# Editing a minibinder against KhpA

The target is the bacterial RNA-binding protein KhpA: MSHNKHNDDSDLTGLVEYIAKSLVDDPTQVKVRRRDSNNAVILELKVAPQDTGRIIGKGGRVANAIRNLLRVGESDSRSKRVILKIQ

The starting design is a 92-residue minibinder: SSREKIRERERELIERIKEVRAEKGISRDELLDKILDFMNEIAEILRLKKRAGEPLEDEDMEEIIELLTAVLKDFNPEAGKSFKKLIKKILS

Predicted complex (target, then binder):
Amino acid sequence: MSHNKHNDDSDLTGLVEYIAKSLVDDPTQVKVRRRDSNNAVILELKVAPQDTGRIIGKGGRVANAIRNLLRVGESDSRSKRVILKIQ
Amino acid sequence: SSREKIRERERELIERIKEVRAEKGISRDELLDKILDFMNEIAEILRLKKRAGEPLEDEDMEEIIELLTAVLKDFNPEAGKSFKKLIKKILS
């Protein structure tokens, strides 16, 4: 088992994965992939096709609640922004 | 004071989550709405604590996290068991 320092933010992917699995009908298809850029950590969430609307919610309400929790982790102006993309 | 207002919001959230858990006949859609409300309030309380320089973790916030974990398990029993550890890591 190798340990990568750039993957030490796995708790963000784990948080999204946990919440998404809690909210969808088919948790076995929940996948979260992290991509880093200079200015942002991008978390790409994929769910089963039948769950896409559920994880976005009316007016984006579900996705936005998840985003609000992720933004707590943006502790200062030097932290990268955290962006949640739902595929 | 901001410390007292934060504590009041935590206590109110604790009572709200307990009420939802005790509600008989709540629909799955309504329970989801409540879960989202709880997530948003937790995020706001944590933002207020950061702004005020207050510790993010205290006894009331620990209870809130445990209660939300229980609600998430009620909503989907297959939810993972690591929410508490994950949210605490973000708070550190």

All structures and binding effects described here are predicted by computer, not measured in a laboratory.

1. If we swap p.Leu72Ser and p.Leu86Val into the starting design, does it hold the target any differently? Yes, it is predicted to lose much of its hold. Binder Leu72 rests against target Ser22, whereas the small, polar serine finds no lasting partner. Binder position 86 moves from target Asp11 and Gly14 to Leu15, Tyr18 and Ile19, and binder Phe83 loses target Leu15. Shrinking two hydrophobic side chains may loosen the fit, though their effects cannot be separated. The starting design remains the running best.

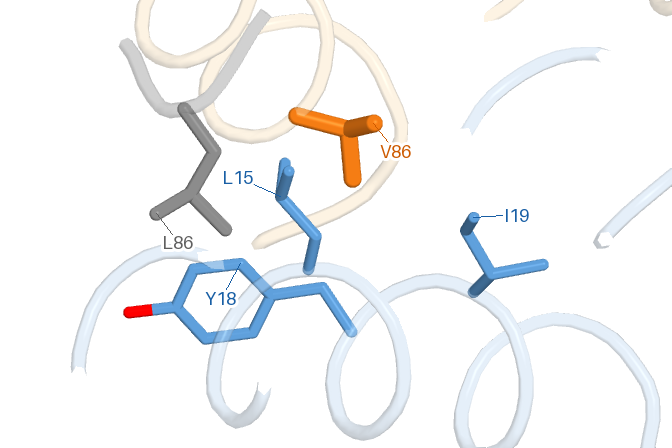
The p.Leu86Val edit near target Leu15, Tyr18 and Ile19, with the old binder laid onto the new pose (old side chain gray, new one orange, target residues blue). These views use one predicted model apiece and draw its polar contacts as dashes; the text goes by what most predictions agree on, which may be fewer bonds.

2. What do p.Asn76Gly and p.Gly80Phe do to affinity? They lower it sharply in the prediction. In the running best, binder Asn76 hydrogen-bonds to the backbone of target Lys21 and touches Ser22, while the backbone of binder Gly80 bonds to target Tyr18. The variant cannot be placed reliably, so its contacts are unknown. Removing the asparagine's amide, or forcing a ring into a glycine's space, could each upset this binder loop.

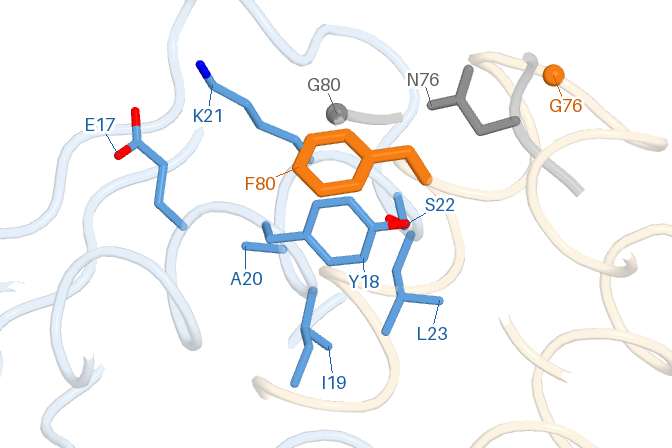
The p.Asn76Gly and p.Gly80Phe variant laid onto the earlier design's pose, beside target residues Glu17 through Leu23.

3. In which direction does p.Leu32Phe push binding? Downward, according to the prediction. Leu32, on the binder's second helix, only grazes target Leu23. Phenylalanine reaches target Leu23, Arg54 and Val62, while binder Lys50 loses touch with target Ser75. The ring touches more of the target, so the contacts do not readily explain the decline, and the leucine stays.

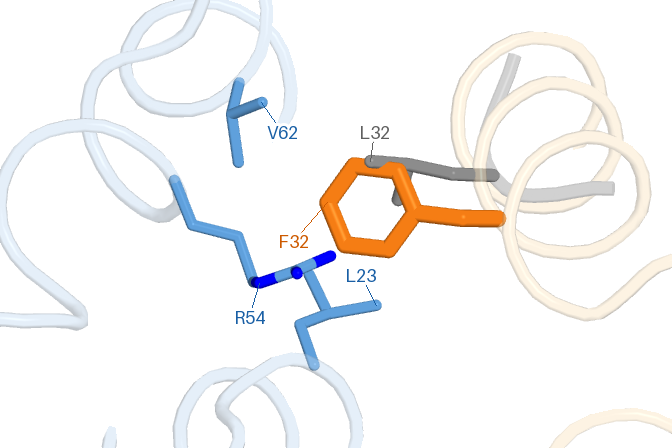
The p.Leu32Phe edit with target Leu23, Arg54 and Val62.

4. Is the variant with p.Leu46Phe and p.Lys81Met affinity-enhancing, affinity-reducing or neutral? It is predicted to be neutral. Binder position 46 meets target Val72 with either side chain, and loop position 81 hardly reaches target Tyr18 before or after. Elsewhere, binder Leu86 picks up target Tyr18 and binder Lys50 lets go of target Ser75. Neither edited residue finds a new partner, and neither edit is kept.

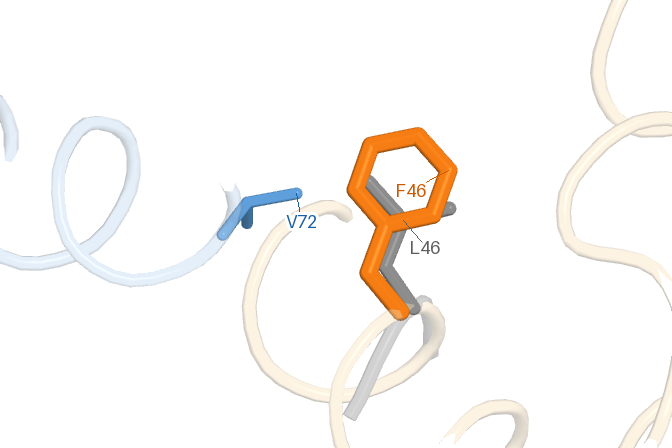
The p.Leu46Phe edit with target Val72.

5. Would p.Asp33Gly and p.Ile42Leu hurt how the binder sticks? Yes, they are predicted to hurt badly. Binder Asp33 holds target Arg61 through a salt bridge, a backbone hydrogen bond and close packing, and glycine gives up nearly all of this. At binder position 42, firm contact with target Leu69 fades to a light touch, and binder Met39 loses target Ile66. Glycine's flexibility may unsettle the second helix, but the pair does not isolate a cause.

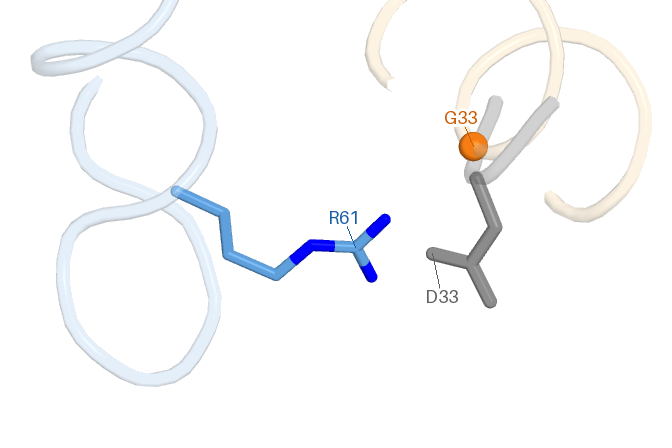
The p.Asp33Gly edit with target Arg61.

6. With p.Ile42Leu and p.Ile90Leu swapped in, does the binder's grip change? Yes, it is predicted to hold on better. This time binder Leu42 keeps the contact with target Leu69. Position 90, on the binder's fourth helix, moves from target Leu12 and Leu15 to Gly73, and binder Leu86 gains target Tyr18. Leucine is as hydrophobic as isoleucine but branches farther from the backbone, which may let the helices settle more comfortably. Neither edit can take the credit alone, and both enter the new running best.

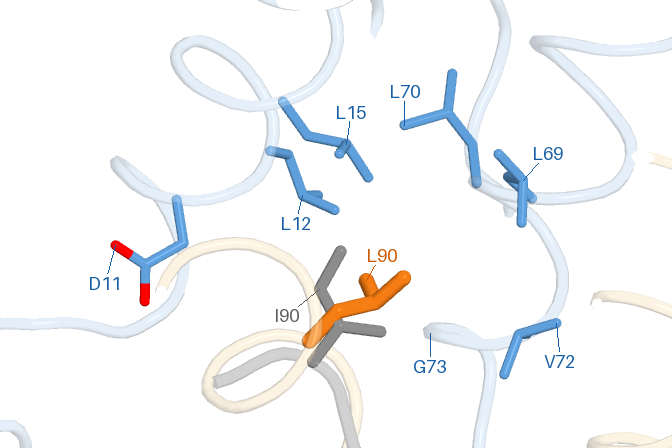
The p.Ile90Leu edit among target residues including Leu12, Leu15 and Gly73.

7. What does p.Leu46Ser do to affinity? It leaves the predicted affinity about where it was. Binder Ser46 still touches target Val72, as the leucine does, while binder Ala43 loses target Leu69 and binder Leu86 gains target Asp11. With both phenylalanine and serine tolerated, position 46 seems to care little about size. The running best keeps Leu46.

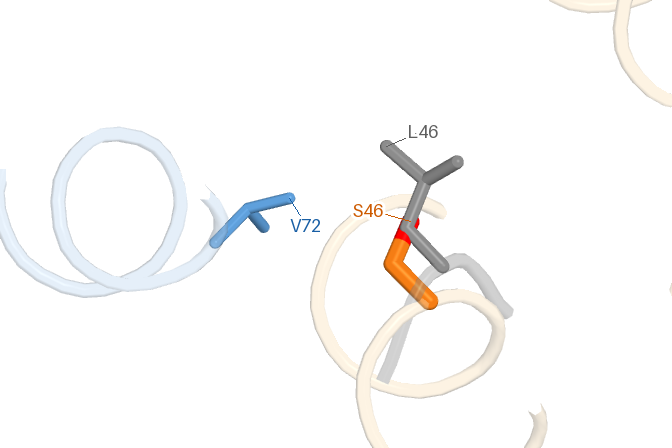
The p.Leu46Ser edit with target Val72.

8. Which way does p.Phe75Leu move binding? Downward, as modelled. Phe75, on the binder's third helix, lies against target Leu23, but leucine only brushes that residue and its neighbor Ser22. A new contact between binder Leu86 and target Asp11 does not make up the difference. The ring probably supplies the reach needed to cover this hydrophobic spot, and it stays.

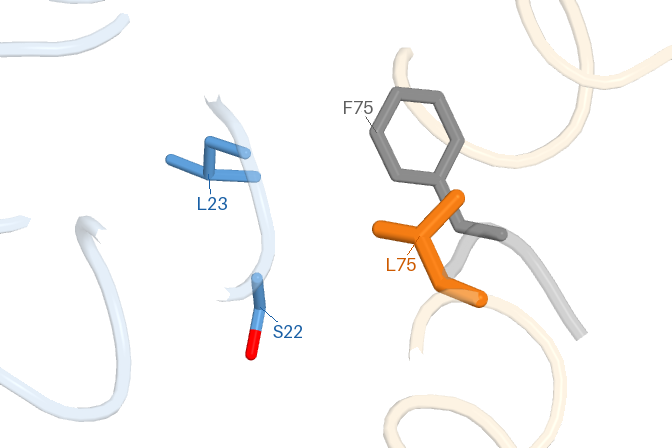
The p.Phe75Leu edit with target Ser22 and Leu23.

9. Does p.Leu72Tyr count as affinity-enhancing, affinity-reducing or neutral? Neutral, by prediction. In the running best, binder Leu72 only skims target Tyr18, Ser22 and Leu23, and tyrosine settles against each of them. Binder Arg28 also gains a salt bridge to target Asp25, while binder Phe83 loses target Ile19. The added contacts bring no clear benefit, so the edit is set aside.

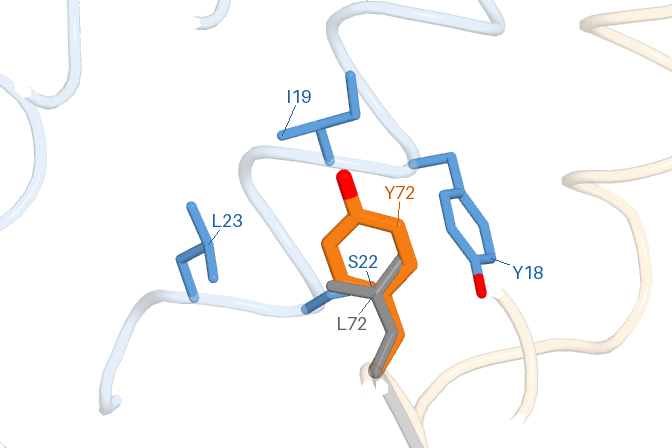
The p.Leu72Tyr edit with target Tyr18, Ile19, Ser22 and Leu23.

10. Would p.Leu72Phe hurt the binder's hold on the target? No, the prediction is that it helps. Binder Phe72 turns the leucine's faint contacts with target Tyr18 and Ser22 into real packing, although binder Phe83 again loses target Ile19. A ring appears to fill this space well, and tyrosine's hydroxyl may cancel that advantage by being costly to bury or by shifting the ring. Phe72 joins Leu42 and Leu90 in the running best.

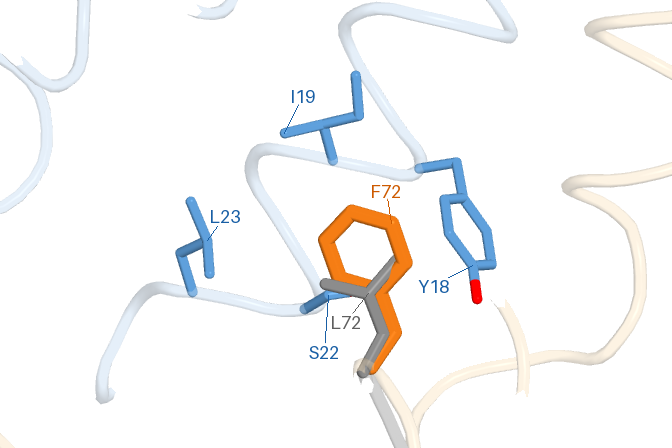
The p.Leu72Phe edit with target Tyr18, Ile19, Ser22 and Leu23.

11. If we swap in p.Leu42Phe, does the binder hold on any differently? Not really; the predicted hold is much as before. Binder position 42 meets target Leu69 either way. Around it, binder Leu32, Leu36 and Phe83 lose target Leu23, Ala65 and Leu69, respectively. The site appears to accept a larger hydrophobic side chain without rewarding it, and Leu42 remains.

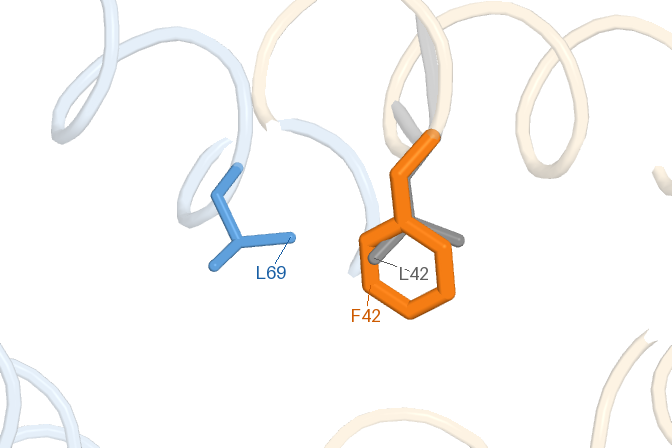
The p.Leu42Phe edit with target Leu69.

12. How does p.Leu36Tyr affect affinity? It lowers the predicted affinity. Binder Leu36 nestles against Arg61, Val62 and Ala65 on one target helix. Tyrosine keeps Arg61 and Val62 and adds a hydrogen bond to the arginine, but loses Ala65. A compact aliphatic side chain probably follows this surface better than a long, flat ring, even one that brings a polar bond.

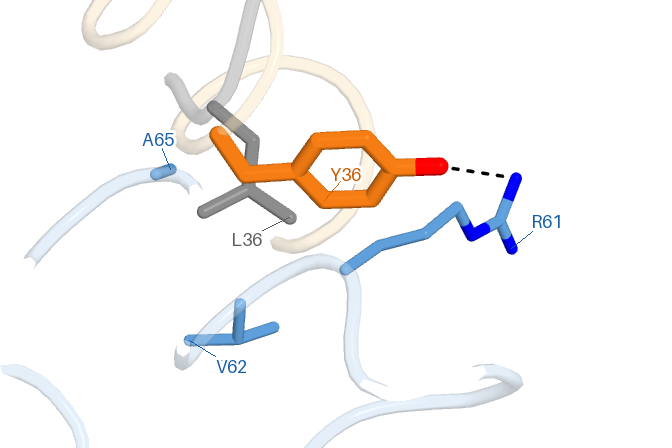
The p.Leu36Tyr edit with target Arg61, Val62 and Ala65.

13. In which direction do p.Phe75Tyr and p.Ala79Leu push binding? Downward, in the model. Binder Tyr75 keeps target Leu23 and adds Ser22, and binder Leu79 presses against target Tyr18, Lys21 and Ser22, a stretch the alanine scarcely reaches. However, the backbone hydrogen bond from binder Gly80 to target Tyr18 disappears, and binder Phe83 and Ile87 lose target Leu69 and Leu15, respectively. Extra bulk from either edit may prop the loop and fourth helix away from the target.

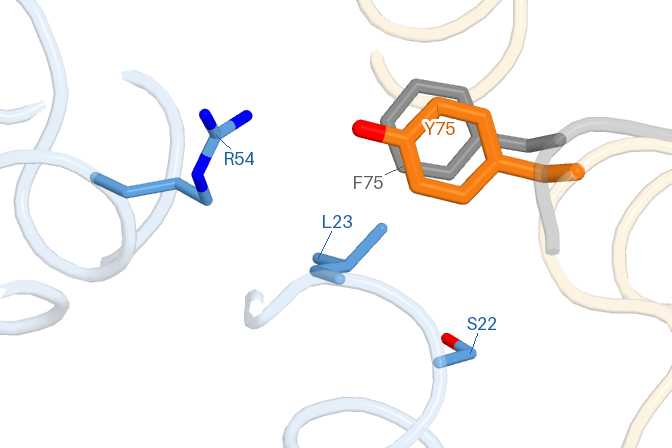
The p.Phe75Tyr edit with target Ser22, Leu23 and Arg54.

14. Now that the binder carries Phe72, is p.Phe75Leu affinity-enhancing, affinity-reducing or neutral? It is predicted to be strongly affinity-reducing. Binder position 75 trades target Leu23 for Ser22. Binder Gly80 also loses its hydrogen bond to target Tyr18, and binder Leu36 and Ile87 come away from target Ala65 and Leu15, respectively. As in trial 8, leucine fails to cover target Leu23, and the neighboring ring evidently cannot stand in for Phe75.

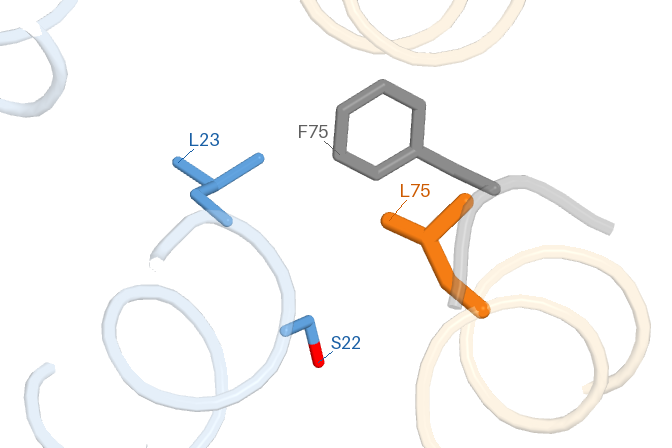
The p.Phe75Leu edit with target Ser22 and Leu23.

15. Would p.Ala43Trp hurt how the binder sticks? Yes, a large loss is predicted. Ala43, on the binder's second helix, sits against target Asn68 and Leu69. Tryptophan keeps these and hydrogen-bonds to the backbone of target Ala65, but binder Leu36, Met39 and Phe83 lose target Ala65, Ile66 and Leu69, respectively. The big ring likely acts as a wedge where a methyl group lets the helices lie close.

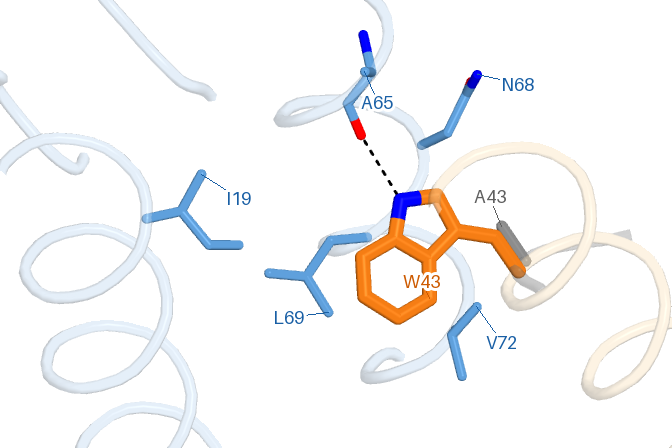
The p.Ala43Trp edit among target residues including Ala65, Asn68 and Leu69.

16. Does swapping in p.Leu42Lys and p.Lys50Ala change the binder's hold? Yes, the predicted hold falls steeply. In the running best, binder Leu42 touches target Leu69 and binder Lys50 hydrogen-bonds to the backbone of target Val72 and Glu74. No trustworthy arrangement emerges for the variant. One edit puts a charge at a hydrophobic site and the other removes the amine that makes those bonds, so either could be responsible.

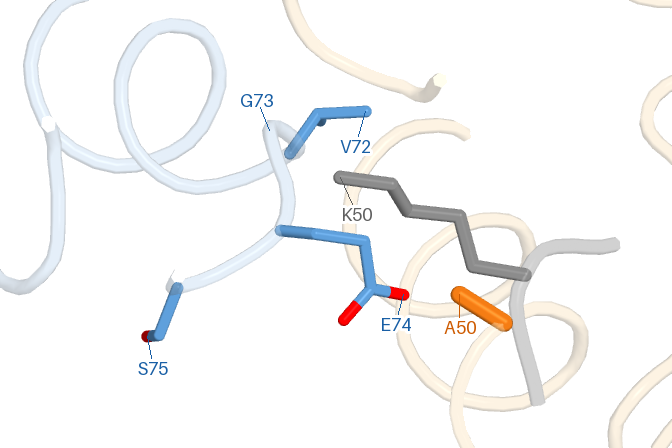
The p.Lys50Ala edit with target Val72, Gly73, Glu74 and Ser75.

17. What does p.Ala43Phe do to affinity? It lowers it greatly, by prediction. Binder position 43 keeps target Asn68 but exchanges Leu69 for Val72. Binder Leu36 and Asn40 both lose target Ala65, and binder Leu42 loses target Leu69. As with tryptophan, the neighbors lose their footing, which suggests there is too little room for a ring.

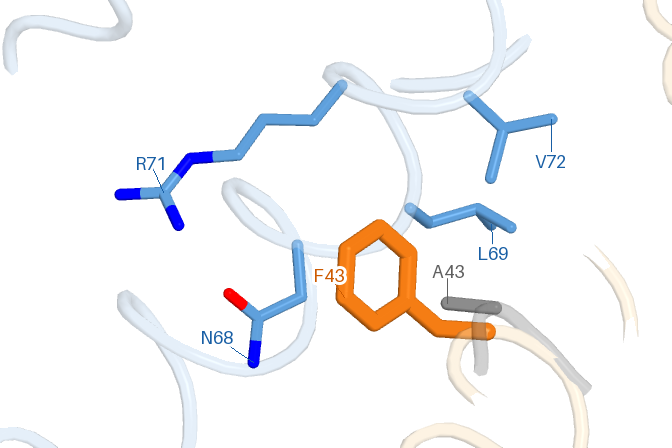
The p.Ala43Phe edit with target Asn68, Leu69, Arg71 and Val72.

18. Where do p.Asp33Pro and p.Ile87Val push binding? Nowhere much; the prediction stays put. Binder Pro33 gives up the salt bridge to target Arg61, and binder Val87 retains only a faint touch on target Leu15, where isoleucine meets Leu15 and Leu69. The contacts do not explain why this costs so little, though binder Asp37 still pairs with target Arg61. The Asp33 bridge thus seems dispensable here, so its loss alone may not explain trial 5. Neither edit is kept.

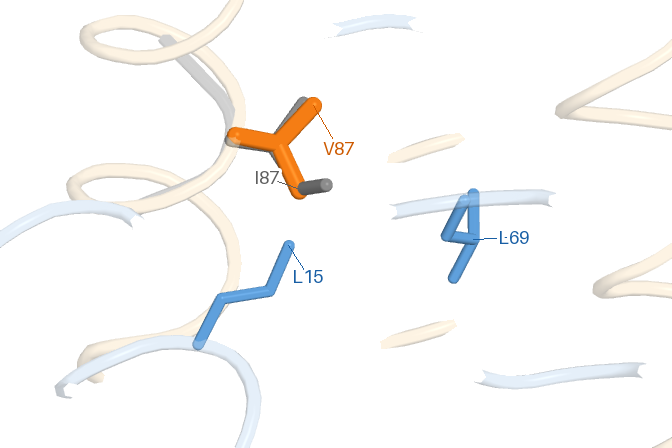
The p.Ile87Val edit with target Leu15 and Leu69.

19. Is the variant with p.Ala43Met and p.Phe83Met affinity-enhancing, affinity-reducing or neutral? Affinity-reducing, and by a wide predicted margin. Binder Met43 shifts from target Leu69 to Val72 while keeping Asn68. Binder Phe83 spans target Leu15, Tyr18 and Leu69, but methionine holds only Tyr18. Binder Leu36 again loses target Ala65, as with every enlargement of position 43. Crowding there and thinner packing at position 83 may both contribute.

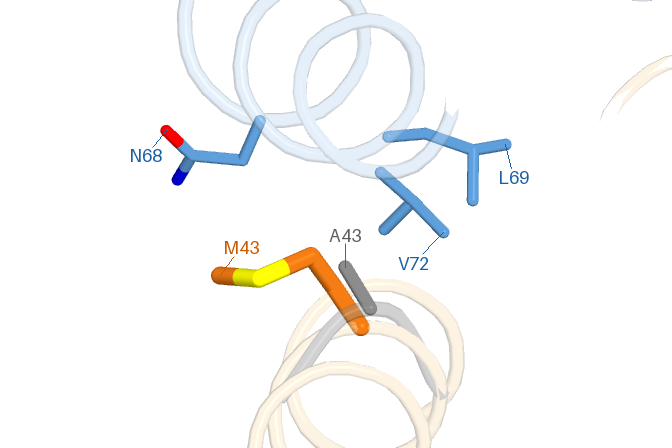
The p.Ala43Met edit with target Asn68, Leu69 and Val72.

The best design overall comes from trial 10 and carries p.Ile42Leu, p.Leu72Phe and p.Ile90Leu. It is predicted to bind better than the starting design, with a confidently modelled interface.

Its sequence is: SSREKIRERERELIERIKEVRAEKGISRDELLDKILDFMNELAEILRLKKRAGEPLEDEDMEEIIELLTAVFKDFNPEAGKSFKKLIKKLLS

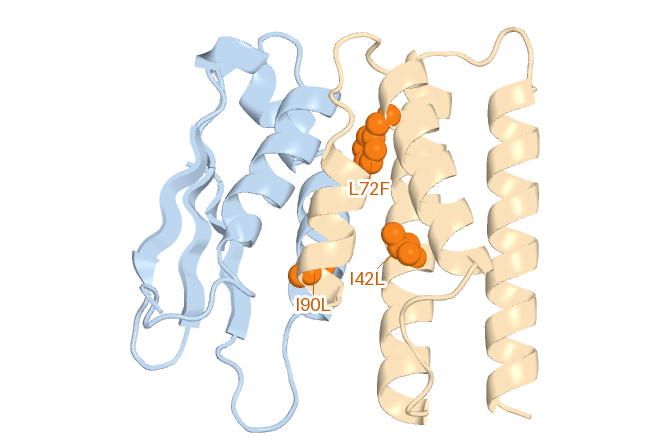
The whole final complex, with the target pale blue, the binder pale orange and the side chains that differ from the start as orange spheres.

Against KhpA, the predictions favor close, well-sized hydrophobic packing. On the binder's second helix, Leu36, Met39, Leu42 and Ala43 follow the target helix from Arg61 to Leu69. Binder position 43 does best small, position 36 prefers leucine to tyrosine, position 42 accepts several hydrophobic side chains, and position 46 is forgiving. On the binder's third helix, phenylalanine is favored at both 72 and 75, covering target Tyr18, Ser22 and Leu23. On its fourth, Phe83, Leu86 and Ile87 gather around target Leu15 while Leu90 reaches target Gly73, though these positions were only edited in pairs with others.

Polar contacts frame that core. Binder Asp33 and Asp37 pair with target Arg61, binder Asn40 bonds to target Asn68, binder Lys50 and Asn76 bond to the target's backbone, and the backbone of binder Gly80 bonds to target Tyr18. Asp33 can give way to proline in one variant, but the others are more safely retained.

The predictions argue against bulk at binder position 43, leucine at 75, phenylalanine at 32 and tyrosine at 36. On the weaker evidence of paired edits, they also discourage a charge at 42, glycine at 33, serine at 72 and larger residues at 79 or 80. Above all, they favor side chains that fill their own space while leaving their neighbors seated on the target.